Student: The target is a VOC domain-containing protein: MKRLWTIIGVDDVATSFRWYQTLLGLPPSQPAHDDFGQILDGDGTVLLCLHAWGEHDHPSLHSPAHATPGNGLLLFFRIDDFDAALERARTLVPVLDAEPGINPNTGTAEFALSDPDGYRVMISAQ
The starting antibody Fv, numbered sequentially along each chain, is: VH: EVQLVESGGGLVQPGGSLRLSCAASGYSISSRPIHWVRQAPGKGLEWVGYNYAGEGETNYNEKFKGRFTISSDKSKNTAYLQMNSLRAEDTAVYYCSRLGTGGKLDYWGQGTLVTVSS VL: DIQMTQSPSSLSASVGDRVTITCRASQAIDRLLAWYQQKPGKAPKLLIYSAYYLRTGVPSRFSGSGSGTDFTLTISSLQPEDFATYYCQESEDYPYTFGQGTKVEIK

Folding the sequences together gives this model.
């Protein structure tokens, strides 16, 4: 078995933690630490890890010196409650980066938004 | 709680020098850049430059290059703005602030007044 | 350098009014725009970042919108404590530039 832990640098772990829990329709909870939190699916699968910026063993997480972190990164979530996720997303942002539409290559609905730190997030129906 | 406290402002004659300090608490200056912003009396905000102690990076508004030097001391958790060859138009309140993602300045000190006058 | 133009330069309004302040960038800045409130004798205080995200603790009567070059700060129901000067700030490129400010006076 192989598992992926994607870790992104953020300004405020608690803020991003609530943002992703809301977006993904997950039960409210607190991050395990002030500077680190894991977004878990219902089966315990790690969906995303959030780490505060700072000097530590991971140089790629040291500083928000660049205005748009995550160039070349897309956080793409495929979910089973797409319409509900869309409604939750509209409570998080006043405007989506991309309104819902059908991807002609997959036949599935998708939309996009930006998280509090500017990471591009896409949500797709399964 | 993140706090930034500026000090070292005062009255100085034209051509003089002054060193401002920005003491940080509640976080390490190695984790986020410190930016300097000034405000002349009755005027708007003007970006001076930044220092990032964690990577030793410094950047300046070209307007001040050669006269102002921004530095830091990690062991004191303090950033510095050294101002040389001061002019009357450098009279302002000088603020330090912490950088967040997207270029926002999320915490500010109270400011320290520099007056350049004969 | 990017130029940021705010309008109006000042306004007077009554408690409960809806107030709108605009900011225009001289070139596209995506959503890399923050709004600050400054009261007399005090440091600026971050209200909104990335055009529309409210900083934690900022009252919900404040909102931001816009992308590209045209941005708006709205106060949906002006309160006495909202008497202040408001600044926008771009972060697309150094030097960071601020708008000239909008002074909001309670009538």
């Amino acid at each position: 078995m192989k598992r992926l832990w994607t870790i992104i640098g953020v300004d405020d772990v608690a803020t991003s933690f609530r943002w992703y829990q809301t977006l993904l329709g997950l039960p409210p909870s607190q991050p395990a630490h002030d500077d680190f939190g894991q977004i878990l699916d219902g089966d315990g699968t790690v969906l995303l890890c959030l780490h505060a910026w700072g000097e530590h063993d991971h140089p790629s997480l040291h500083s928000p010196a660049h205005a748009t972190p995550g160039n070349g990164l897309l956080l793409f979530f495929r979910i089973d409650d797409f319409d509900a996720a869309l409604e939750r997303a509209r409570t998080l942002v006043p405007v989506l980066d991309a309104e819902p539409g059908i991807n002609p290559n997959t036949g599935t609905a998708e939309f996009a938004l930006s998280d509090p730190d500017g990471y591009r997030v896409m949500i797709s129906a399964q | 709680e993140v706090q930034l406290v500026e000090s070292g402002g005062g009255l100085v004659q034209p051509g003089g020098s002054l060193r401002l300090s920005c003491a940080a608490s509640g976080y390490s200056i190695s984790s986020r850049p410190i930016h300097w912003v000034r405000q002349a009396p009755g005027k708007g905000l003007e970006w001076v430059g930044y220092n990032y102690a964690g990577e030793g990076e410094t950047n300046y508004n070209e307007k001040f290059k050669g006269r102002f030097t921004i530095s830091s001391d990690k062991s004191k958790n303090t950033a510095y703005l050294q101002m040389n060859s001061l002019r009357a138009e450098d009279t302002a309140v000088y603020y330090c602030s912490r950088l967040g993602t997207g270029g926002k300045l999320d915490y500010w000190g109270q400011g320290t007044l520099v007056t350049v006058s004969s | 350098d990017i130029q940021m133009t705010q309008s109006p330069s000042s306004l007077s309004a009554s408690v409960g009014d809806r107030v709108t302040i605009t900011c225009r960038a001289s070139q596209a800045i995506d959503r890399l725009l923050a709004w600050y409130q400054q009261k007399p004798g005090k440091a600026p205080k971050l209200l909104i970042y990335s055009a529309y995200y409210l900083r934690t603790g900022v009252p919900s009567r404040f909102s931001g919108s816009g992308s590209g070059t045209d941005f708006t700060l709205t106060i949906s129901s002006l309160q006495p404590e909202d008497f202040a000067t408001y600044y926008c700030q771009e972060s697309e490129d150094y030097p960071y530039t601020f708008g000239q400010g909008t002074k909001v006076e309670i009538k």

Tutor: All structures and outcomes here come from computation, not experiment.

Student: Would VH G100L + VL Y53R bind more weakly or more strongly than the starting template?

Tutor: Far more weakly, by prediction. VL Y53, in CDR-L2, hydrogen-bonds to target W19 and the S114 backbone and rests against D115 and P116. VH G100, in CDR-H3, grazes target D11 and P64. The variant has no reliable pose, so lost ring contacts and crowding by leucine are only possible causes.

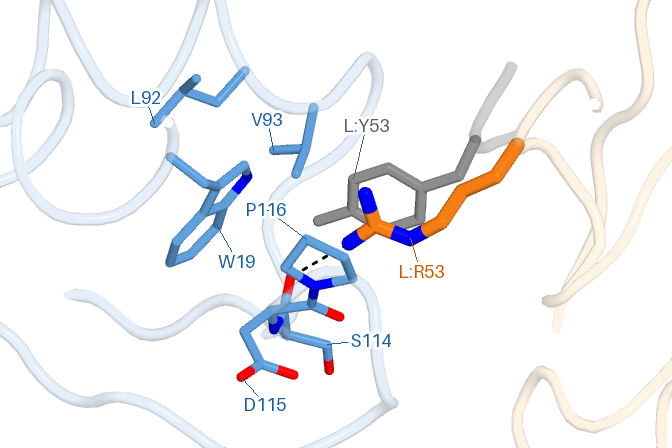
VL Y53R near target W19, S114 and P116, with the old side chain gray, the new one orange and target residues blue. Each close-up shows one of several predicted models, with close polar atoms joined by dashes; only those that persist from model to model count as bonds in the text.

Student: Does VH G100N + VL Y94L leave the target more firmly bound?

Tutor: No, it is modelled as much less firmly bound, with no dependable pose. VL Y94, in CDR-L3, only brushes target A65 in the template. Both candidates so far replace VH G100, so I suspect the loop needs glycine's small size or flexibility.

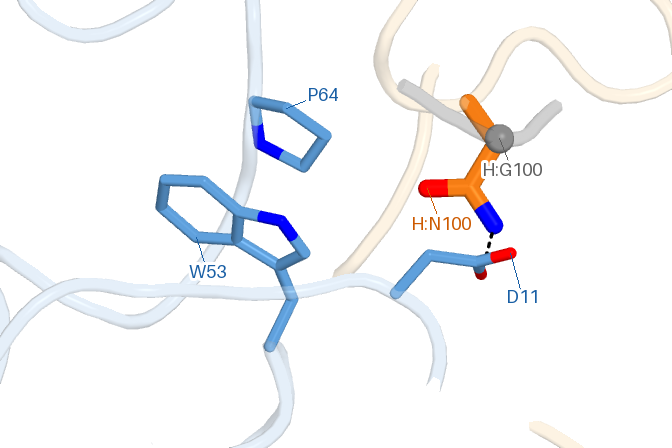
VH G100N beside target D11, W53 and P64.

Student: Is VH G54S + VL R31E + VL L32F + VL Y53A a help, a hindrance or neither?

Tutor: A large predicted hindrance, and the pose is uncertain. VL R31 forms a salt bridge with target D97, which glutamate would repel, and alanine cannot reproduce the VL Y53 ring contacts. VH G54 and VL L32 had little or no contact, though neither mutation can be cleared.

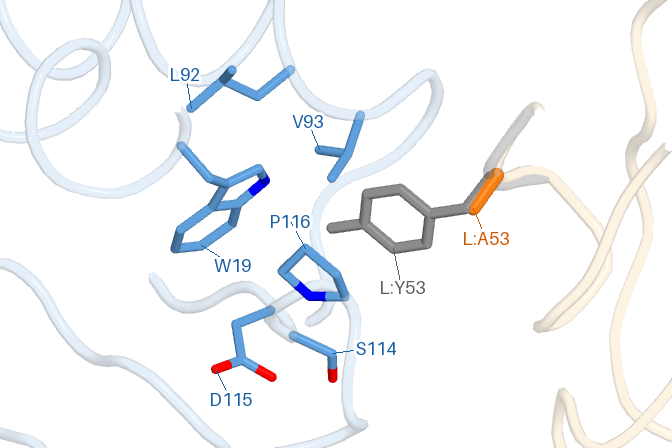
VL Y53A laid onto the template's pose, near target W19, S114 and P116.

Student: What is the expected outcome of VH A53L + VH E55D + VH G102T + VL Y53F?

Tutor: Likely comparable to the template, which stays. VL F53 loses tyrosine's hydrogen bonds but still lies against target D115 and P116. VH T102 keeps the backbone hydrogen bond to target A67 and adds contact with D117, while both CDR-H2 mutations stay off the target. Elsewhere, VH K74 gains a salt bridge to target E55. The ring may matter more than its hydroxyl, or gains may mask a loss.

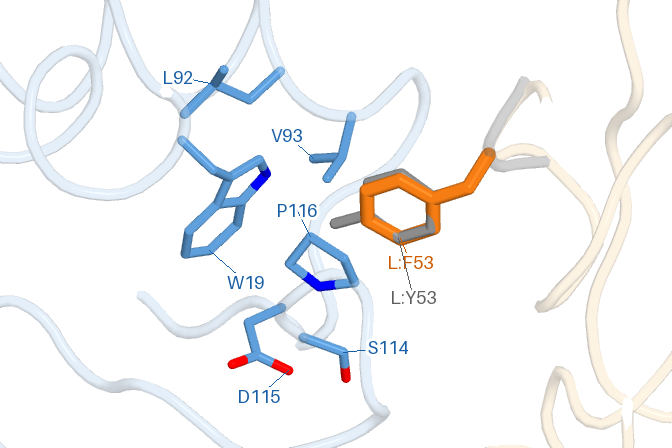
VL Y53F near target W19, D115 and P116.

Student: Does VH G100Y + VL Y94F bring stronger binding?

Tutor: No, predicted binding weakens sharply, leaving no trustworthy pose. The VL mutation merely removes a hydroxyl from a marginal contact. The likelier cause is a bulky ring replacing VH G100 beside target D11 and P64.

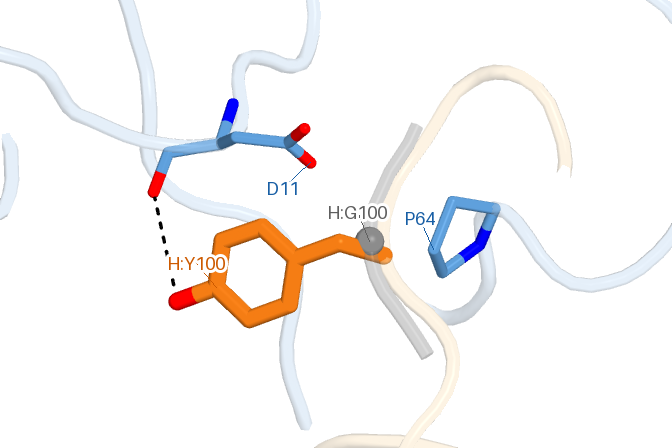
VH G100Y beside target D11 and P64.

Student: Would VH S31V + VH Y52L + VL E92K + VL Y96W bind more weakly or more strongly?

Tutor: Much more strongly, the model says, and this becomes the template. In CDR-H1, VH S31 lay against target G54. Valine adds nonpolar contact with target W53, and its backbone hydrogen-bonds to S63. VH L52 only skims target S63 and A65, where tyrosine sat against S63. Neither VL residue makes lasting contact. Valine offers a plausible explanation, but its effect is not isolated.

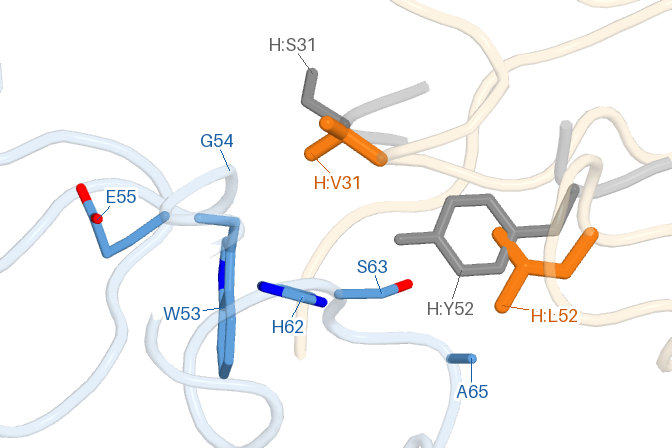
VH S31V + VH Y52L near target W53, G54, S63 and A65.

Student: Is the target held more firmly with VH L99I + VL L32E?

Tutor: No, less firmly in the prediction. VH L99 sits against target A65, which the differently branched isoleucine hardly reaches. VL E32 puts a charge at the fringe of target A67 and T68 with no evident partner. These small contact changes do not settle the cause.

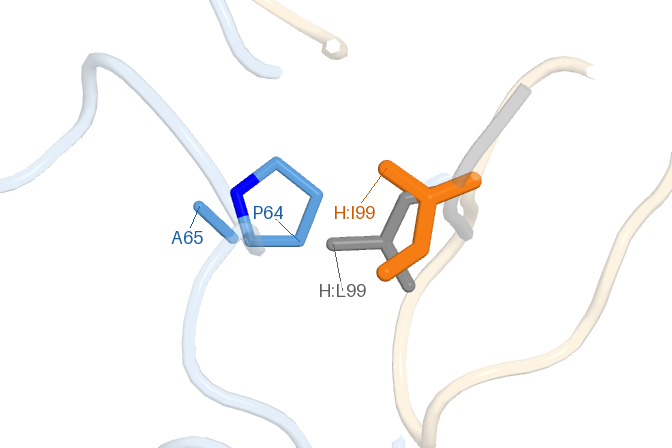
VH L99I beside target P64 and A65.

Student: What is your verdict on VH R32V + VH P33Y + VH T101I + VH G102T?

Tutor: A major hindrance, as computed, with no credible pose. VH R32 forms a salt bridge with target D11, and VH T101 hydrogen-bonds to D11, W53 and D117. Nonpolar replacements would probably leave those aspartates short of partners. Tyrosine also adds bulk where VH P33 meets target A65, whereas G102T has appeared before without overall harm.

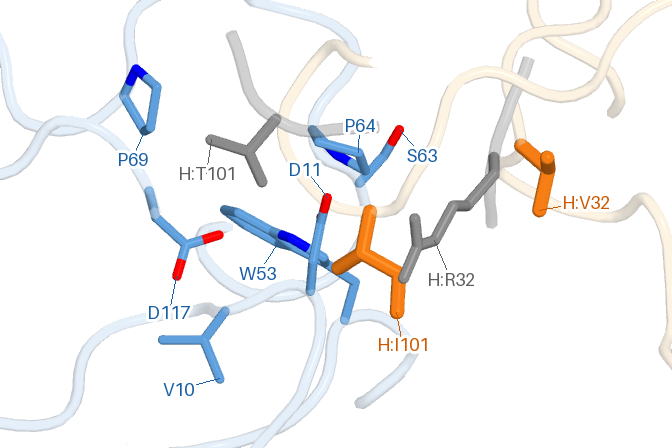
VH T101I + VH R32V laid onto the template's pose, near target D11, W53 and D117.

Student: How is VH G102A + VL Y53H expected to compare with the template?

Tutor: Likely severely impaired. VH A102 loses the backbone hydrogen bond to target A67. VL H53 still contacts target D115 and P116 and hydrogen-bonds to the backbone there, but loses the bond to W19. Phenylalanine lost that too, so it does not explain the whole drop.

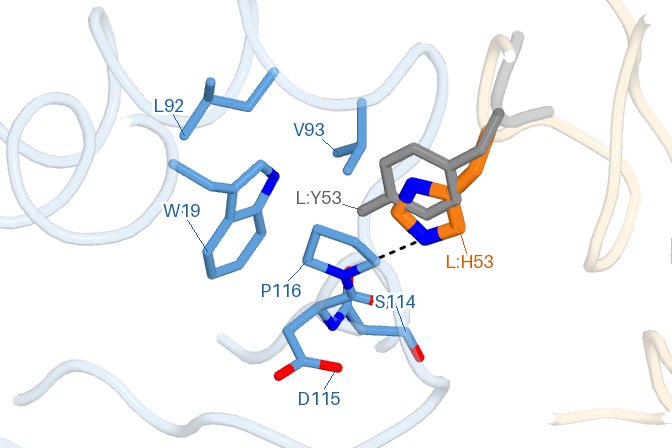
VL Y53H near target W19, S114, D115 and P116.

Student: Does VH S30N + VH T101I + VH G102M + VL Y52R strengthen binding?

Tutor: No, modelled binding falls steeply, and no clear pose emerges. Isoleucine again removes the VH T101 hydroxyl from between target D11 and D117, and methionine could crowd that spot. VL Y52 also gives up its ring against target P94, while VH S30 had only a faint contact.

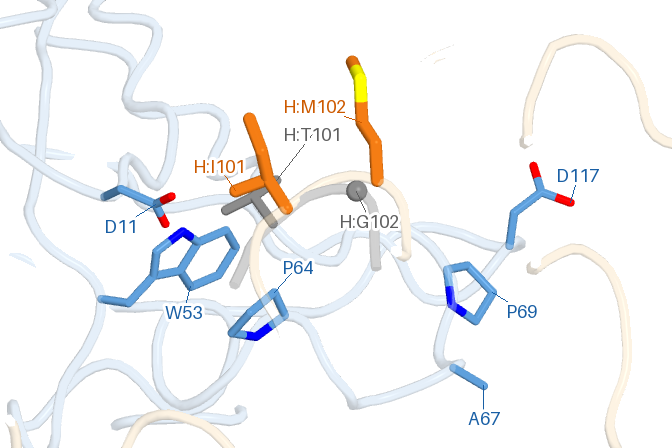
VH T101I + VH G102M near target D11, A67 and D117.

Student: Would VH E55Y + VH L99G bind more weakly or more strongly?

Tutor: More strongly, by prediction, making it the new template. In CDR-H2, VH E55 hardly reached target H62. Tyrosine lies against that histidine and hydrogen-bonds to the backbone of target E55. VH G99 gives up target A65, so that contact seems dispensable. VH T101 and K104 settle against target D11, although the hydrogen bonds from VH V31 to target S63 and VH T101 to target W53 disappear. Either mutation could drive the gain.

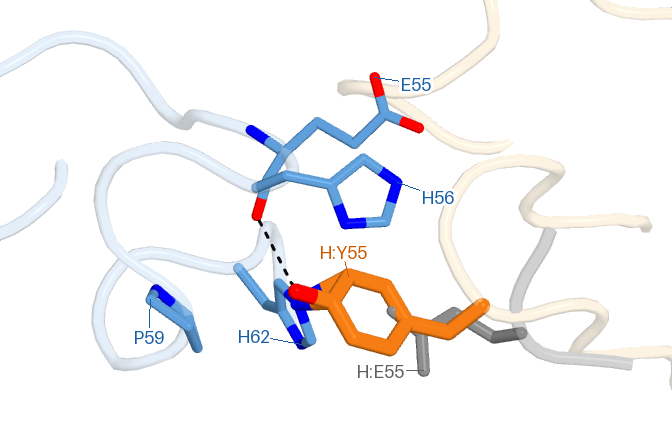
VH E55Y near target E55 and H62.

Student: Does VH G102S + VL Y53N give a firmer hold?

Tutor: No, the computed hold is far looser. VL N53 loses the hydrogen bonds to target W19 and S114 and retains only a glancing contact with P116. VH S102 skims target T68, D117 and G118, where glycine skimmed A67. Losing the aromatic ring seems the larger cost.

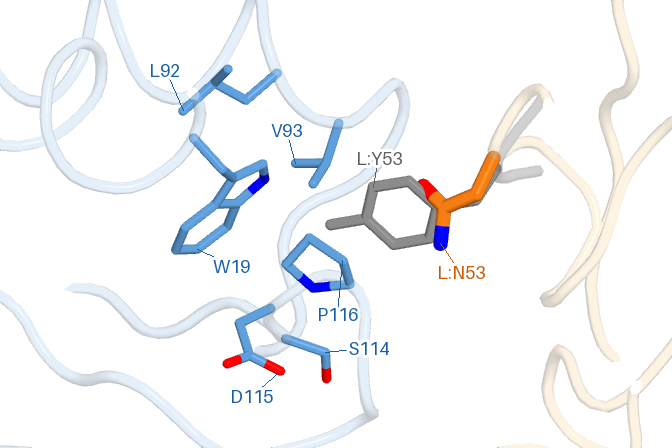
VL Y53N near target W19, S114 and P116.

Student: Is VH Y50K + VH E57S + VH G100K + VH T101F a help or a hindrance?

Tutor: A severe predicted hindrance, without a reliable pose. Lysine could in principle pair with target D11, but it displaces VH G100, and phenylalanine lacks the hydrogen-bonding hydroxyl of VH T101. The VH Y50 ring against target A65 also goes, along with VH E57, which scarcely reached it.

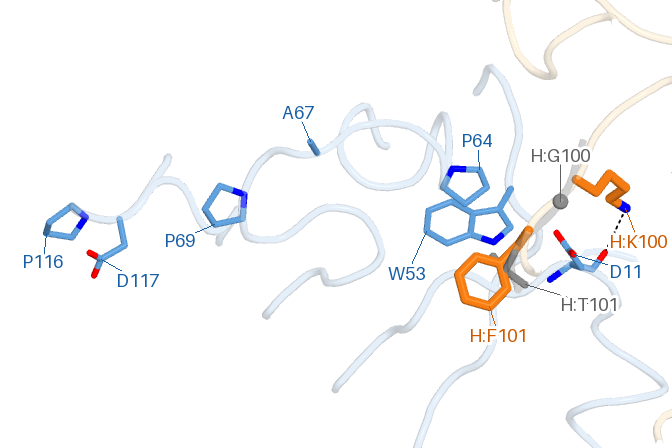
VH T101F + VH G100K near target D11, W53 and D117.

Student: What should I expect from VH G54R + VL Y49G + VL S91V + VL Y94W?

Tutor: Binding is likely to be greatly impaired, despite new contacts. VH R54 hydrogen-bonds to target H62, VL W94 leans on target H66, and VL V91 stays clear. However, glycine removes the framework VL Y49 ring from target P116, and VH R32 and K104 fit less snugly against target D11. Those losses may outweigh the additions.

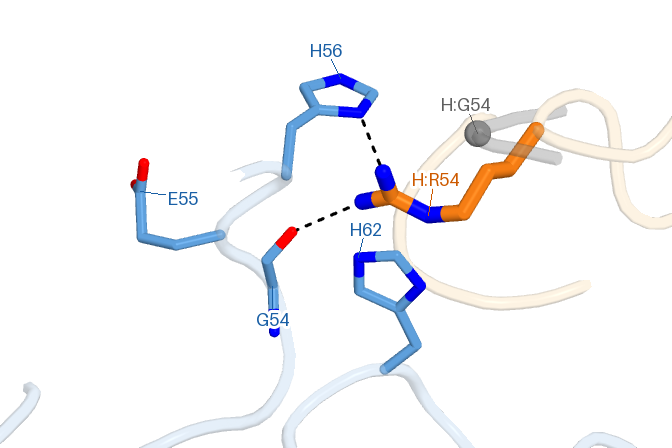
VH G54R near target G54, E55 and H62.

Student: Does VH G102T + VL Y94L bring stronger binding?

Tutor: Yes, much stronger binding is predicted, and both mutations are kept. VH T102 rests against target D117, where glycine only grazed A67. VL L94 fits against target H66, which tyrosine barely met. VH Y50 also gains contact with target H66, VL Y52 with V95, and VL Y53 with V93. Both mutations appeared in earlier candidates that brought no gain, so their value probably depends on what accompanies them.

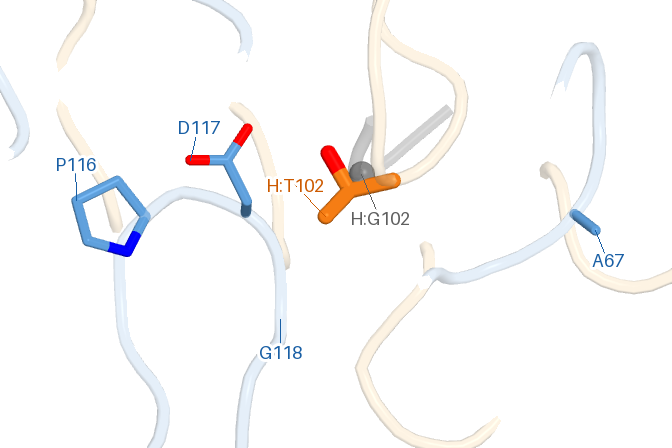
VH G102T near target A67 and D117.

Student: Which design is best overall?

Tutor: This last one, with VH S31V + VH Y52L + VH E55Y + VH L99G + VH G102T + VL E92K + VL Y94L + VL Y96W. Its modelled interface is confident, and its predicted binding far exceeds the starting design's: VH: EVQLVESGGGLVQPGGSLRLSCAASGYSISVRPIHWVRQAPGKGLEWVGYNLAGYGETNYNEKFKGRFTISSDKSKNTAYLQMNSLRAEDTAVYYCSRGGTTGKLDYWGQGTLVTVSS VL: DIQMTQSPSSLSASVGDRVTITCRASQAIDRLLAWYQQKPGKAPKLLIYSAYYLRTGVPSRFSGSGSGTDFTLTISSLQPEDFATYYCQESKDLPWTFGQGTKVEIK

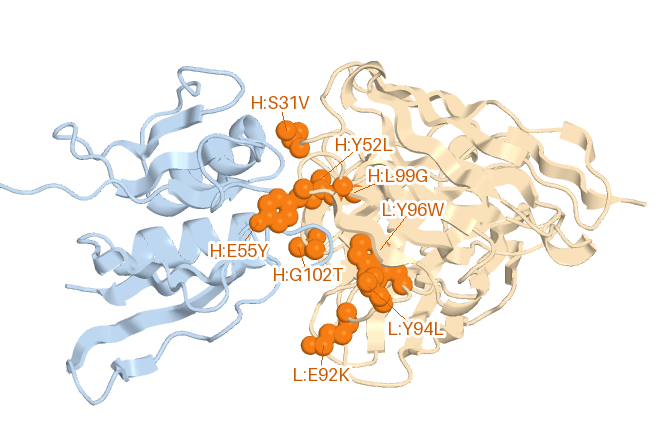
The final complex, with the target pale blue, the binder pale orange and side chains differing from the start as orange spheres.

Student: What does this target want from a binder?

Tutor: The predictions favor positive VH R32 and K104 at target D11, a hydrogen-bonding VH T101 between D11 and D117, and glycine at VH 100. On VL, they favor aromatic Y49, Y52 and Y53 along target V93 to V95 and P116, with R31 opposite D97.

The gains come with compact VH V31 by target G54 and VH T102 by D117, aromatic VH Y55 on target H62, and hydrophobic VL L94 and W96 joining VH Y50 at target H66.

The predictions argue against enlarging VH G100, making VH T101 nonpolar, removing the charges facing the aspartates, or replacing those VL tyrosines with small or charged residues. Because mutations always came in groups, each preference remains an inference.